Mutations in an antibody Fv directed at a Kazal-like domain-containing protein from Bacteroidota

Target sequence: MKKISAVFILLSIITFSSCSKYKNDGCIDEKRIKENAPCNKMLLPVCGCNGKTYGNACVAENAGVLSWKEGKCN

Starting Fv sequences: VH: QVQLQQSGAEVKKPGESLKISCEASGYSFTDYGIGWVRQMPGKGLEWMGIIVLSMNIIRYSPPFQGQVTITADRSITTAYLEWSSLKASDTAMYYCARGDTRNPGGTMDPWGQGTLVTVSS VL: DIQMTQSPDSLAVSLGERATINCESSQTLLFEEYDKNALAWYQQKPGQPPKLLISWASNRASGVPDRFSGSGSGTSFTLTISSLQAEDVAVYYCQQYDQLPWTFGQGTRLEIK

Modelled complex:
């Protein structure tokens, strides 16, 4: 019971981490995240390498996104 | 407070160059954009493009790409709209407007008073 | 490009009555990151530059009277003037800023009946 629960919890953690890897597939550098850094207020959307649309390049950069293209994601 | 003061009306002939100005005051010039909007006589508003100094970005609406040049001079907080060779079809009112603003933005507030450009033979 | 279509092209409304102006976009204006519709309304009185009235579909700009309200979502939006005043004679424009190029509706002329 305890060993099965511990193994299941570990497998669940590993599985959950694998499911969230889309955010960490080399697109986001967590060391670059600046949660409280100000950005200009212009809505000039960019599409991050993680497939997420950001309001502008400043917002993407502060989210740790390493590369993006101009425009919203499709 | 926040003001955009545009240069005066212009009367030009086809083929002449023109550079009109929009001087900003009352705010941190580089924190916002300056957009340009055309209004042909009796017609609606047309977004021409924008310069965003904090991001070093200039973007044009496709009909105006290659037809006009948007620049700015940070030292005198002034944006410019320039034609290298005017056409009669360039006759219109031209507004500058501060591209912003309130988080997040893409609206334009405030607007300059407008510069009337008349191009005729 | 996102096309913006206003209706009607013009209308006449009696003083104190409700005026309603519609704006329809060719694509949704919902900016999902902010869960808000990137739609503004402007007023242009005769001989004056445009003035921002509404941002994010429903947010009144500073100094805009309470009789002006915006509503709608997705592709369909409405500007309402609850009790028309003489100084409200103007052309009204919607504008999308969801994506470049930013585009305006063709304008709606409002007159006193």
């Amino acid at each position: 019971m305890k060993k099965i629960s511990a193994v299941f919890i570990l497998l669940s953690i590993i599985t959950f981490s694998s499911c969230s890897k889309y955010k960490n597939d080399g697109c986001i550098d967590e060391k670059r995240i600046k949660e409280n850094a100000p950005c200009n207020k212009m809505l000039l959307p960019v599409c991050g390498c993680n497939g997420k649309t950001y309001g502008n390049a400043c917002v993407a950069e502060n989210a740790g996104v390493l590369s993006w293209k101009e425009g919203k994601c499709n | 407070q926040v003001q955009l003061q545009q240069s005066g009306a212009e009367v030009k002939k086809p083929g002449e160059s023109l550079k009109i100005s929009c001087e900003a005051s009352g705010y941190s010039f580089t924190d916002y954009g300056i957009g340009w909007v055309r209004q042909m006589p009796g017609k609606g508003l047309e977004w021409m493009g924008i310069i965003v100094l904090s991001m070093n970005i200039i973007r044009y609406s496709p009909p105006f790409q290659g037809q006009v040049t948007i620049t700015a001079d940070r030292s005198i907080t002034t944006a410019y709209l320039e034609w290298s060779s005017l056409k009669a079809s360039d006759t219109a009112m031209y507004y500058c407007a501060r591209g912003d603003t309130r988080n997040p933005g893409g609206t334009m507030d405030p607007w300059g008073q407008g510069t009337l450009v008349t191009v005729s033979s | 490009d996102i096309q913006m279509t206003q209706s009607p092209d013009s209308l006449a409304v009696s003083l104190g009555e409700r005026a309603t102006i519609n704006c329809e976009s060719s694509q949704t204006l919902l900016f999902e990151e902010y869960d808000k519709n990137a739609l503004a309304w402007y007023q242009q009185k005769p001989g004056q530059p445009p003035k921002l009235l509404i941002s994010w579909a429903s947010n009144r700009a500073s100094g805009v009277p309470d009789r002006f309200s915006g509503s709608g979502s997705g592709t369909s939006f409405t500007l309402t003037i609850s009790s028309l005043q003489a100084e409200d004679v103007a052309v009204y424009y919607c504008q999308q800023y969801d994506q470049l190029p930013w585009t305006f509706g063709q304008g709606t002329r409002l007159e006193i009946k």

The site on this Kazal-like protein includes a loop running through Asn40, Lys41, Met42, Leu43, Leu44 and Pro45, which offers polar groups at one end and hydrophobic side chains along the rest. Target Thr53 and Glu70 lie in strands, Cys58 in a helix, and Gly55 and Lys72 in loops. Residues are numbered sequentially along each chain, without a standard antibody scheme. All structures and outcomes described here come from computation, and none reflects a measured affinity.

The first variant combines heavy-chain I50N in CDR-H2 with light-chain F31M in CDR-L1. The starting Fv cannot be placed reliably on the target, so neither Ile50 nor Phe31 has known partners. The pair is predicted to be harmful, and the starting design is kept. The variant's placement is also uncertain, leaving no contacts to explain the result. Chemically, it gives up a branched hydrophobic side chain and an aromatic ring.

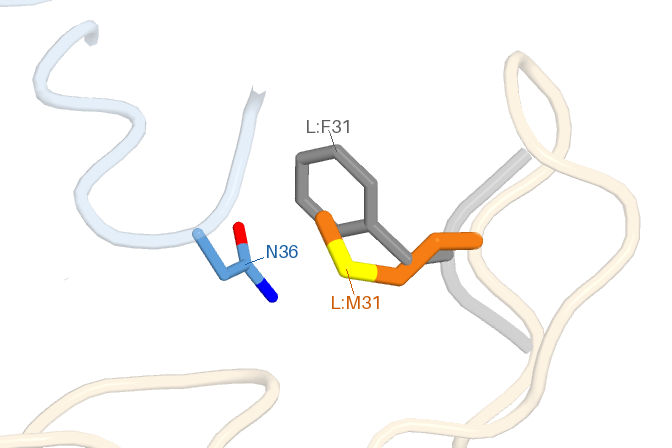
Light-chain F31M near target Asn36, with the old binder laid onto the new pose, the old side chain in gray, the new one in orange and the target in blue. Here and below, any dashes link polar atoms that lie close in one sampled model; the description keeps to bonds found in a majority of the models.

Heavy-chain Y32F + light-chain D98N alters CDR-H1 and CDR-L3 of the starting design, again at residues with no assignable contacts. This variant is predicted to bind better and becomes the best design so far. It adopts a defined pose in which light-chain Asn98 hydrogen-bonds to target Lys72, while heavy-chain Phe32 has no consistent partner. The amide can accept a hydrogen bond from lysine without carrying a charge, but the benefit cannot be assigned to either mutation alone.

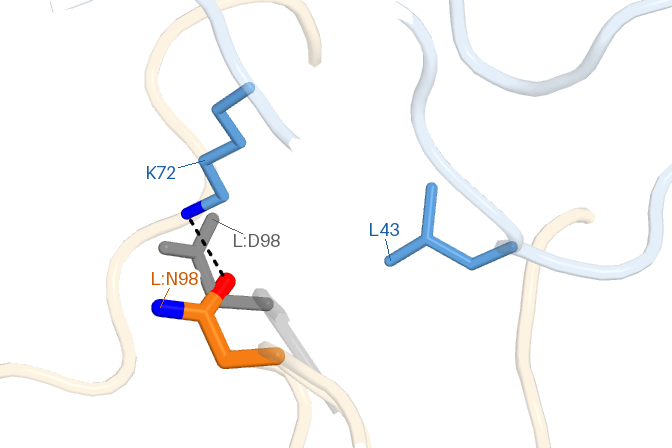
Light-chain D98N, shown with target Leu43 and Lys72.

In CDR-L1 of this design, light-chain Glu33 rests against target Thr53 and light-chain Tyr34 against target Leu43. Replacing both with aspartate, E33D + Y34D, is predicted to be strongly deleterious, and neither mutation is kept. The model no longer settles on a binding arrangement. A shorter side chain may fail to reach the threonine, and a carboxylate is a poor substitute for an aromatic ring beside leucine.

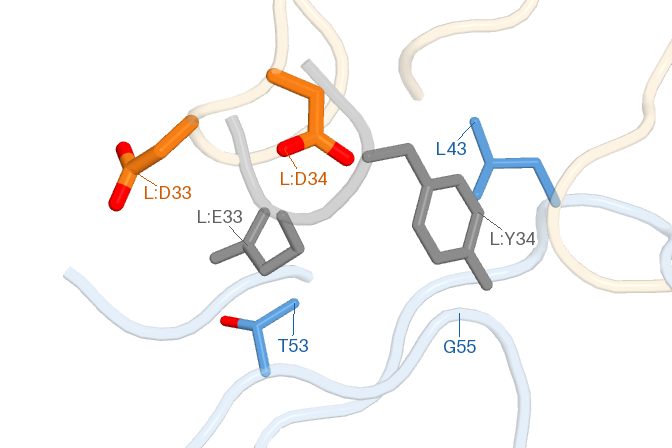
Light-chain E33D + Y34D with target Leu43, Thr53 and Gly55, the variant laid onto the earlier design's pose.

Light-chain F31L + L100F + W102Y exchanges three hydrophobic residues. Phe31 lies against target Leu43, Pro45, Thr53 and Lys72, and in CDR-L3, Leu100 meets target Leu44 and Trp102 meets target Met42. The variant is predicted to bind much worse than the best design so far, and its position on the target becomes uncertain. All three replacements can still offer nonpolar surface, which suggests that size and shape matter in at least one of these places.

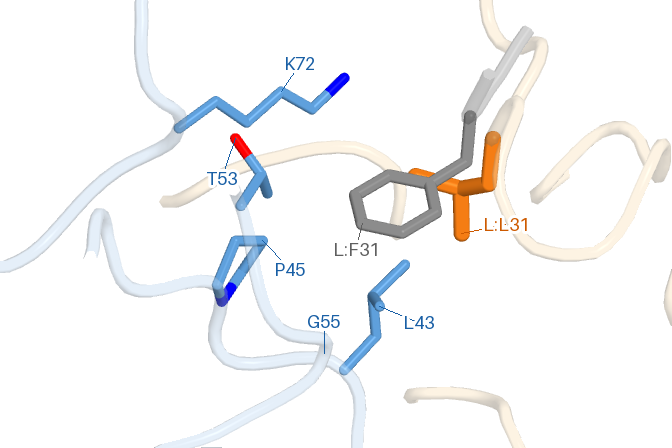
Light-chain F31L with target Leu43, Pro45, Thr53, Gly55 and Lys72, the variant laid onto the earlier design's pose.

Heavy-chain S54R + light-chain E33G replaces a CDR-H2 serine that hydrogen-bonds to target Asn40 and the glutamate that contacts target Thr53. Together they are predicted to be very harmful and are discarded. No dependable pose remains. Arginine may be too long for the serine's place, while glycine removes the side chain facing the threonine and loosens the loop. Either change could be responsible.

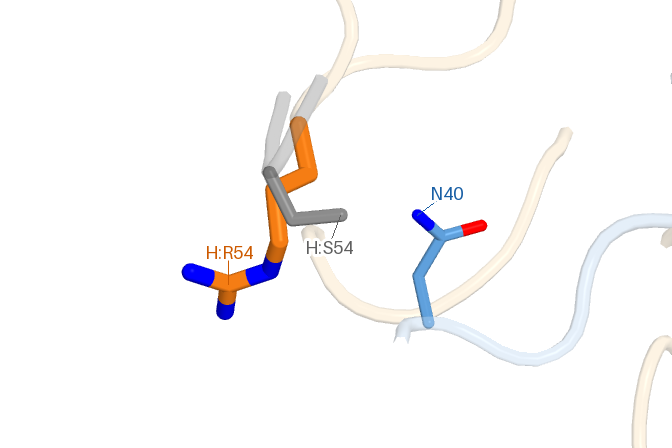
Heavy-chain S54R, shown with target Asn40.

The single mutation heavy-chain D100E lengthens an acidic CDR-H3 residue that only grazes target Met42. It is predicted to be highly beneficial and is carried forward in the best design so far. Glu100 itself has equally little contact with the methionine. Elsewhere, light-chain Trp56 in CDR-L2 comes to lie against target Leu43, and heavy-chain Gly105 loses a backbone hydrogen bond to target Lys41. The extra methylene may act indirectly by reseating CDR-H3, although these contacts do not fully account for so large a gain.

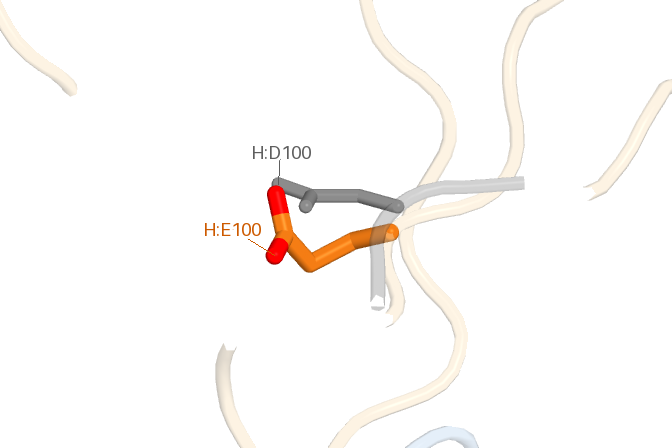
Heavy-chain D100E, with no target residue close enough to be drawn.

The neighboring heavy-chain Thr101 fits against target Asn40 and Met42 and forms a backbone-to-backbone hydrogen bond with target Lys41. With T101R, the Fv is predicted to bind worse, so threonine stays. Arginine preserves the backbone bond but loses both packing contacts, and heavy-chain Ser54 loses its bond to target Asn40. New hydrogen bonds to Asn40 involving the backbone, from heavy-chain Asp31 and Glu100, do not compensate, nor does a contact between heavy-chain Ile57 and target Leu44. The compact, branched threonine probably fills this space better than a long cationic chain.

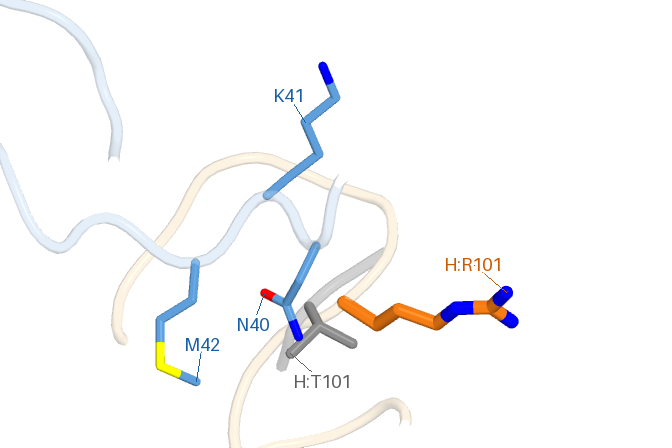
Heavy-chain T101R, shown with target Asn40, Lys41 and Met42.

Heavy-chain G33S + G105P is combined with light-chain Y34F. Heavy-chain Gly33 in CDR-H1 is in marginal contact with target Met42, Gly105 shares a backbone hydrogen bond with target Leu43, and light-chain Tyr34 lies against that same leucine. The prediction is strongly deleterious, and the mutations are dropped. The complex is too uncertain to show new contacts. Proline lacks an amide hydrogen and restricts the backbone, so it could disrupt the pairing with Leu43, but the added serine and the missing tyrosine hydroxyl may also contribute.

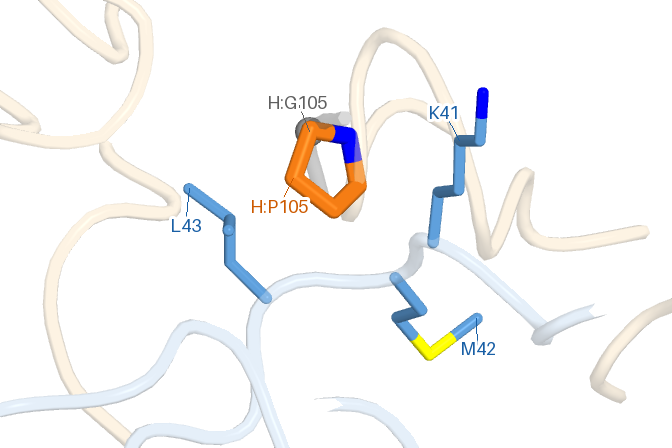
Heavy-chain G105P with target Lys41, Met42 and Leu43, the variant laid onto the earlier design's pose.

Heavy-chain P104I + light-chain F31W enlarges a CDR-H3 proline that contacts target Lys41 and a phenylalanine that now covers target Leu43, Pro45 and Lys72. The combination is predicted to be harmful and is not retained. Both new residues keep the old partners and add one, with Ile104 reaching target Leu43 and Trp31 reaching target Thr53. Heavy-chain Gly105 also regains its backbone bond to target Lys41. However, light-chain Tyr34 loses contact with Leu43, so the extra bulk may displace useful packing.

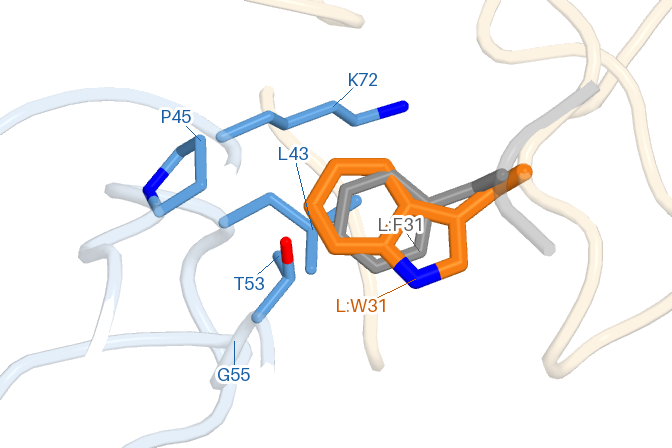
Light-chain F31W, shown with target Leu43, Pro45, Thr53, Gly55 and Lys72.

Heavy-chain P104D + light-chain L30T changes the same proline beside target Lys41, along with a CDR-L1 leucine that just brushes target Lys72. This variant is predicted to bind far worse and is set aside. Asp104 makes no lasting target contact, despite the nearby lysine, and Thr30 remains peripheral. Heavy-chain Val52 gains target Met42 and light-chain Phe31 gains target Thr53, without offsetting the loss. Proline may help by stiffening CDR-H3, which neither aspartate nor isoleucine would do as well, though neither was tested alone.

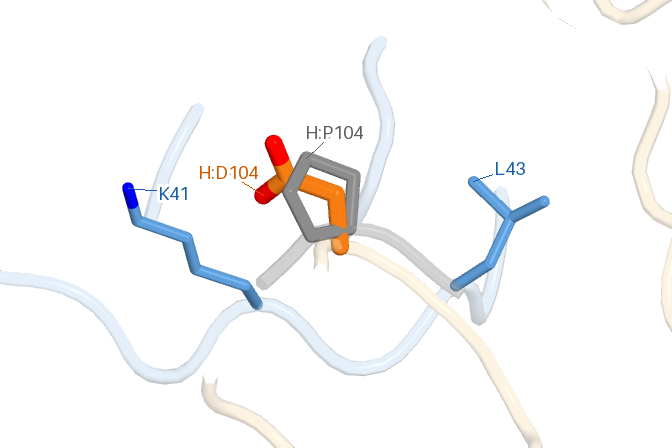
Heavy-chain P104D, shown with target Lys41 and Leu43.

In heavy-chain G105F + light-chain W102Q, the glycine bonded to the backbone of target Leu43 gains a ring, and the tryptophan against target Met42 loses its rings. The pair is predicted to be severely harmful, leaving the best design so far unchanged. The Fv cannot be positioned with any certainty. Glutamine would offer the methionine much less hydrophobic surface than tryptophan does, and a rigid phenyl group at heavy-chain position 105 might crowd the interface.

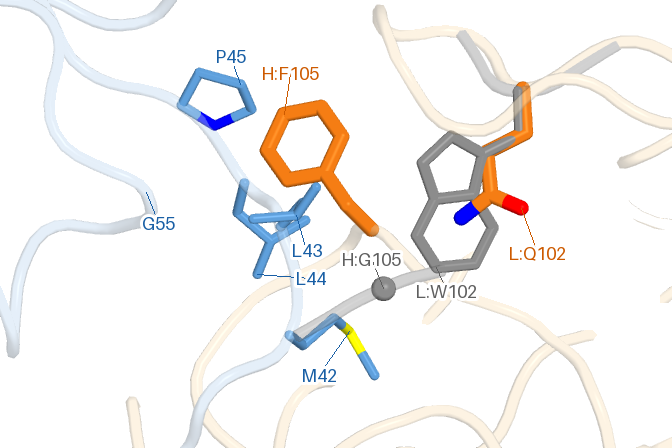
Heavy-chain G105F + light-chain W102Q with target Met42, Leu43, Leu44, Pro45 and Gly55, the variant laid onto the earlier design's pose.

Light-chain L100W tests, by itself, the leucine that sits against target Leu44. The mutation is predicted to be deleterious, and leucine is kept. Although larger, Trp100 makes only slight contact with Leu44, which now meets light-chain Trp102. An aliphatic side chain of moderate size appears to fit here better than a broad ring, a reading consistent with the earlier variant containing L100F.

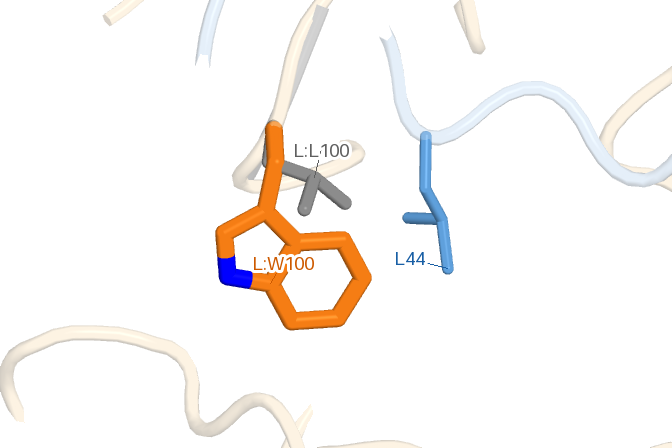
Light-chain L100W, shown with target Leu44.

Heavy-chain R102Q + light-chain L100E changes that leucine again, together with a CDR-H3 arginine at the fringe of target Lys41. The Fv is predicted to bind much worse, and both mutations are rejected. No well-defined complex emerges. Placing a carboxylate against target Leu44 is a plausible cause, although the arginine could have a role within the antibody that its sparse target contact does not reveal.

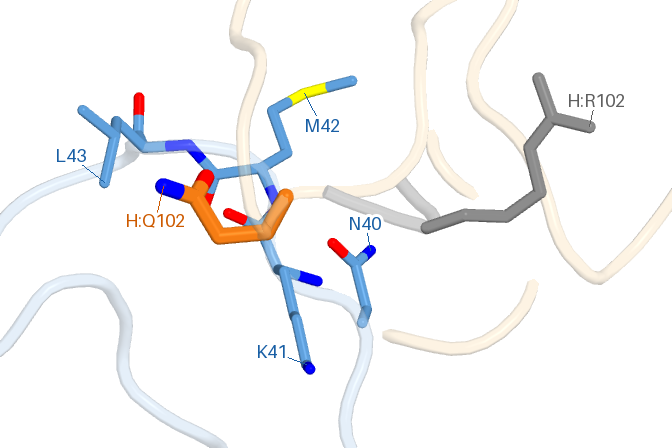
Heavy-chain R102Q with target Asn40, Lys41, Met42 and Leu43, the variant laid onto the earlier design's pose.

Heavy-chain G33F puts a large side chain on the glycine that lightly touches target Met42. On its own, this mutation is predicted to be very harmful, and it is not adopted. The pose becomes unreliable. Glycine may leave room for the methionine or permit a backbone shape that CDR-H1 needs, and either explanation would also fit the variant containing G33S.

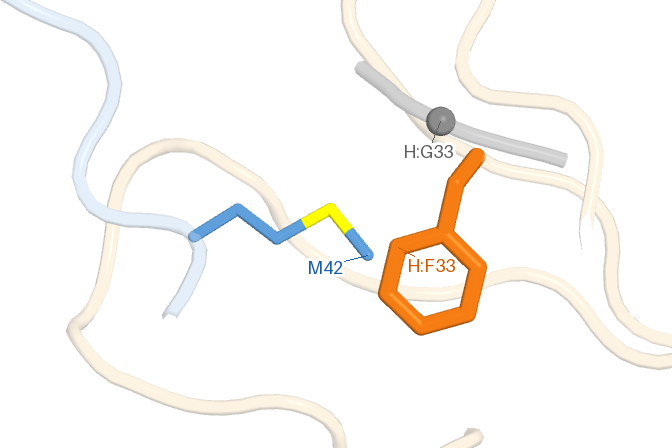
Heavy-chain G33F, shown with target Met42.

Heavy-chain I50R + M55F + P104T spans CDR-H2 and CDR-H3. Ile50 contacts target Met42, Met55 lies across target Asn40, Asn56 and Ala57, and Pro104 adjoins target Lys41. The set is predicted to be strongly deleterious and goes no further. Without a trustworthy pose, the reasons are tentative: arginine brings charge to a hydrophobic contact, phenylalanine is less adaptable than methionine, and threonine gives up the constraint of proline.

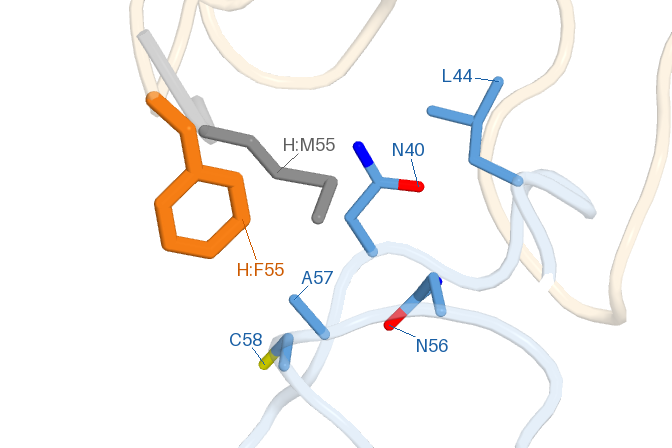
Heavy-chain M55F with target Asn40, Leu44, Asn56, Ala57 and Cys58, the variant laid onto the earlier design's pose.

Heavy-chain M55E + N103G + G105R replaces the same methionine, an asparagine with only glancing contacts to target Lys41 and Met42, and the glycine bonded to target Leu43. This variant is predicted to be helpful and becomes the best design so far. Glu55 hydrogen-bonds to target Asn40 and rests against target Cys58, while heavy-chain Ser54 gives up its bond to Asn40. Gly103 stays peripheral, and Arg105 preserves the backbone bond to Leu43, showing that glycine is not required there. Heavy-chain Pro104 shifts from target Lys41 to Leu43, and heavy-chain Val52 gains target Met42. Glutamate plausibly suits the asparagine's amide, and the hydrophobic loop seems better enclosed, but the three contributions cannot be separated.

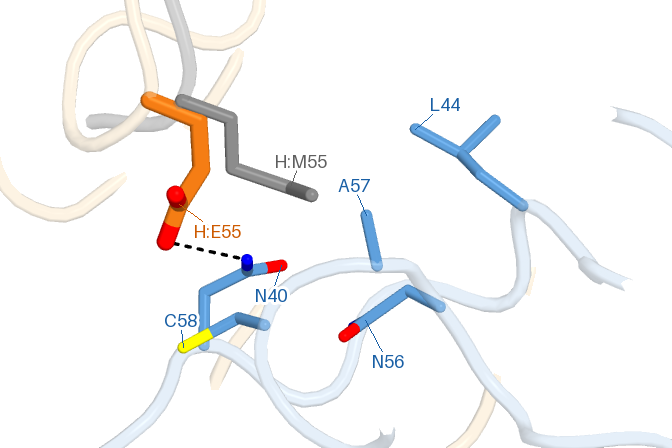
Heavy-chain M55E, shown with target Asn40, Leu44, Asn56, Ala57 and Cys58.

This last variant is the best design overall, carrying heavy-chain Y32F + M55E + D100E + N103G + G105R and light-chain D98N. It has a confidently modelled interface and is predicted to bind far better than the starting Fv.

Final Fv sequences: VH: QVQLQQSGAEVKKPGESLKISCEASGYSFTDFGIGWVRQMPGKGLEWMGIIVLSENIIRYSPPFQGQVTITADRSITTAYLEWSSLKASDTAMYYCARGETRGPRGTMDPWGQGTLVTVSS VL: DIQMTQSPDSLAVSLGERATINCESSQTLLFEEYDKNALAWYQQKPGQPPKLLISWASNRASGVPDRFSGSGSGTSFTLTISSLQAEDVAVYYCQQYNQLPWTFGQGTRLEIK

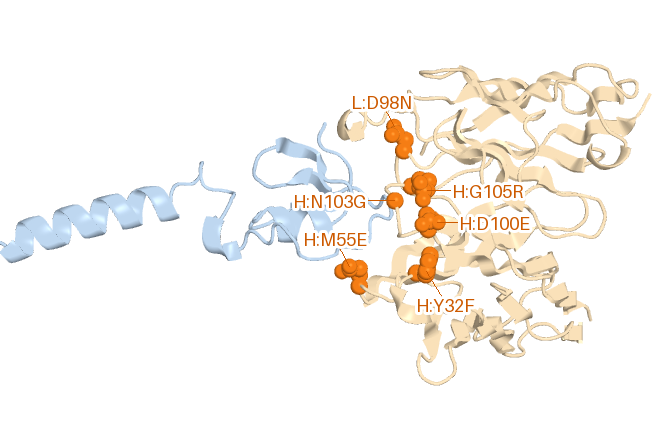
The whole final complex, with the target in pale blue, the binder in pale orange and side chains that differ from the start as orange spheres.

The predictions favor a binder that surrounds the target's hydrophobic loop with closely fitted side chains. Target Met42 is met by heavy-chain Ile50, Val52 and Thr101 and light-chain Trp102, with heavy-chain position 33 best left as glycine. Target Leu43 is covered by light-chain Phe31, Tyr34, Trp56 and Tyr97 and heavy-chain Pro104, and target Leu44 favors the aliphatic light-chain Leu100. CDR-H3 also pairs with the loop's backbone, through Thr101 to target Lys41 and Arg105 to target Leu43, and fares better with glutamate than aspartate at position 100.

Around this core, the favored design uses polar side chains: heavy-chain Glu55 for target Asn40, heavy-chain Arg59 in a salt bridge with target Glu70, light-chain Asn98 for target Lys72, and light-chain Glu33 against target Thr53. The predictions argue against added bulk at heavy-chain positions 33 and 101 and light-chain position 100. Less directly, because these mutations came in combinations, they also disfavor charge at the hydrophobic contacts of Met42, Leu43 and Leu44, replacement of the light-chain aromatics or heavy-chain Pro104, and proline or phenylalanine at heavy-chain position 105.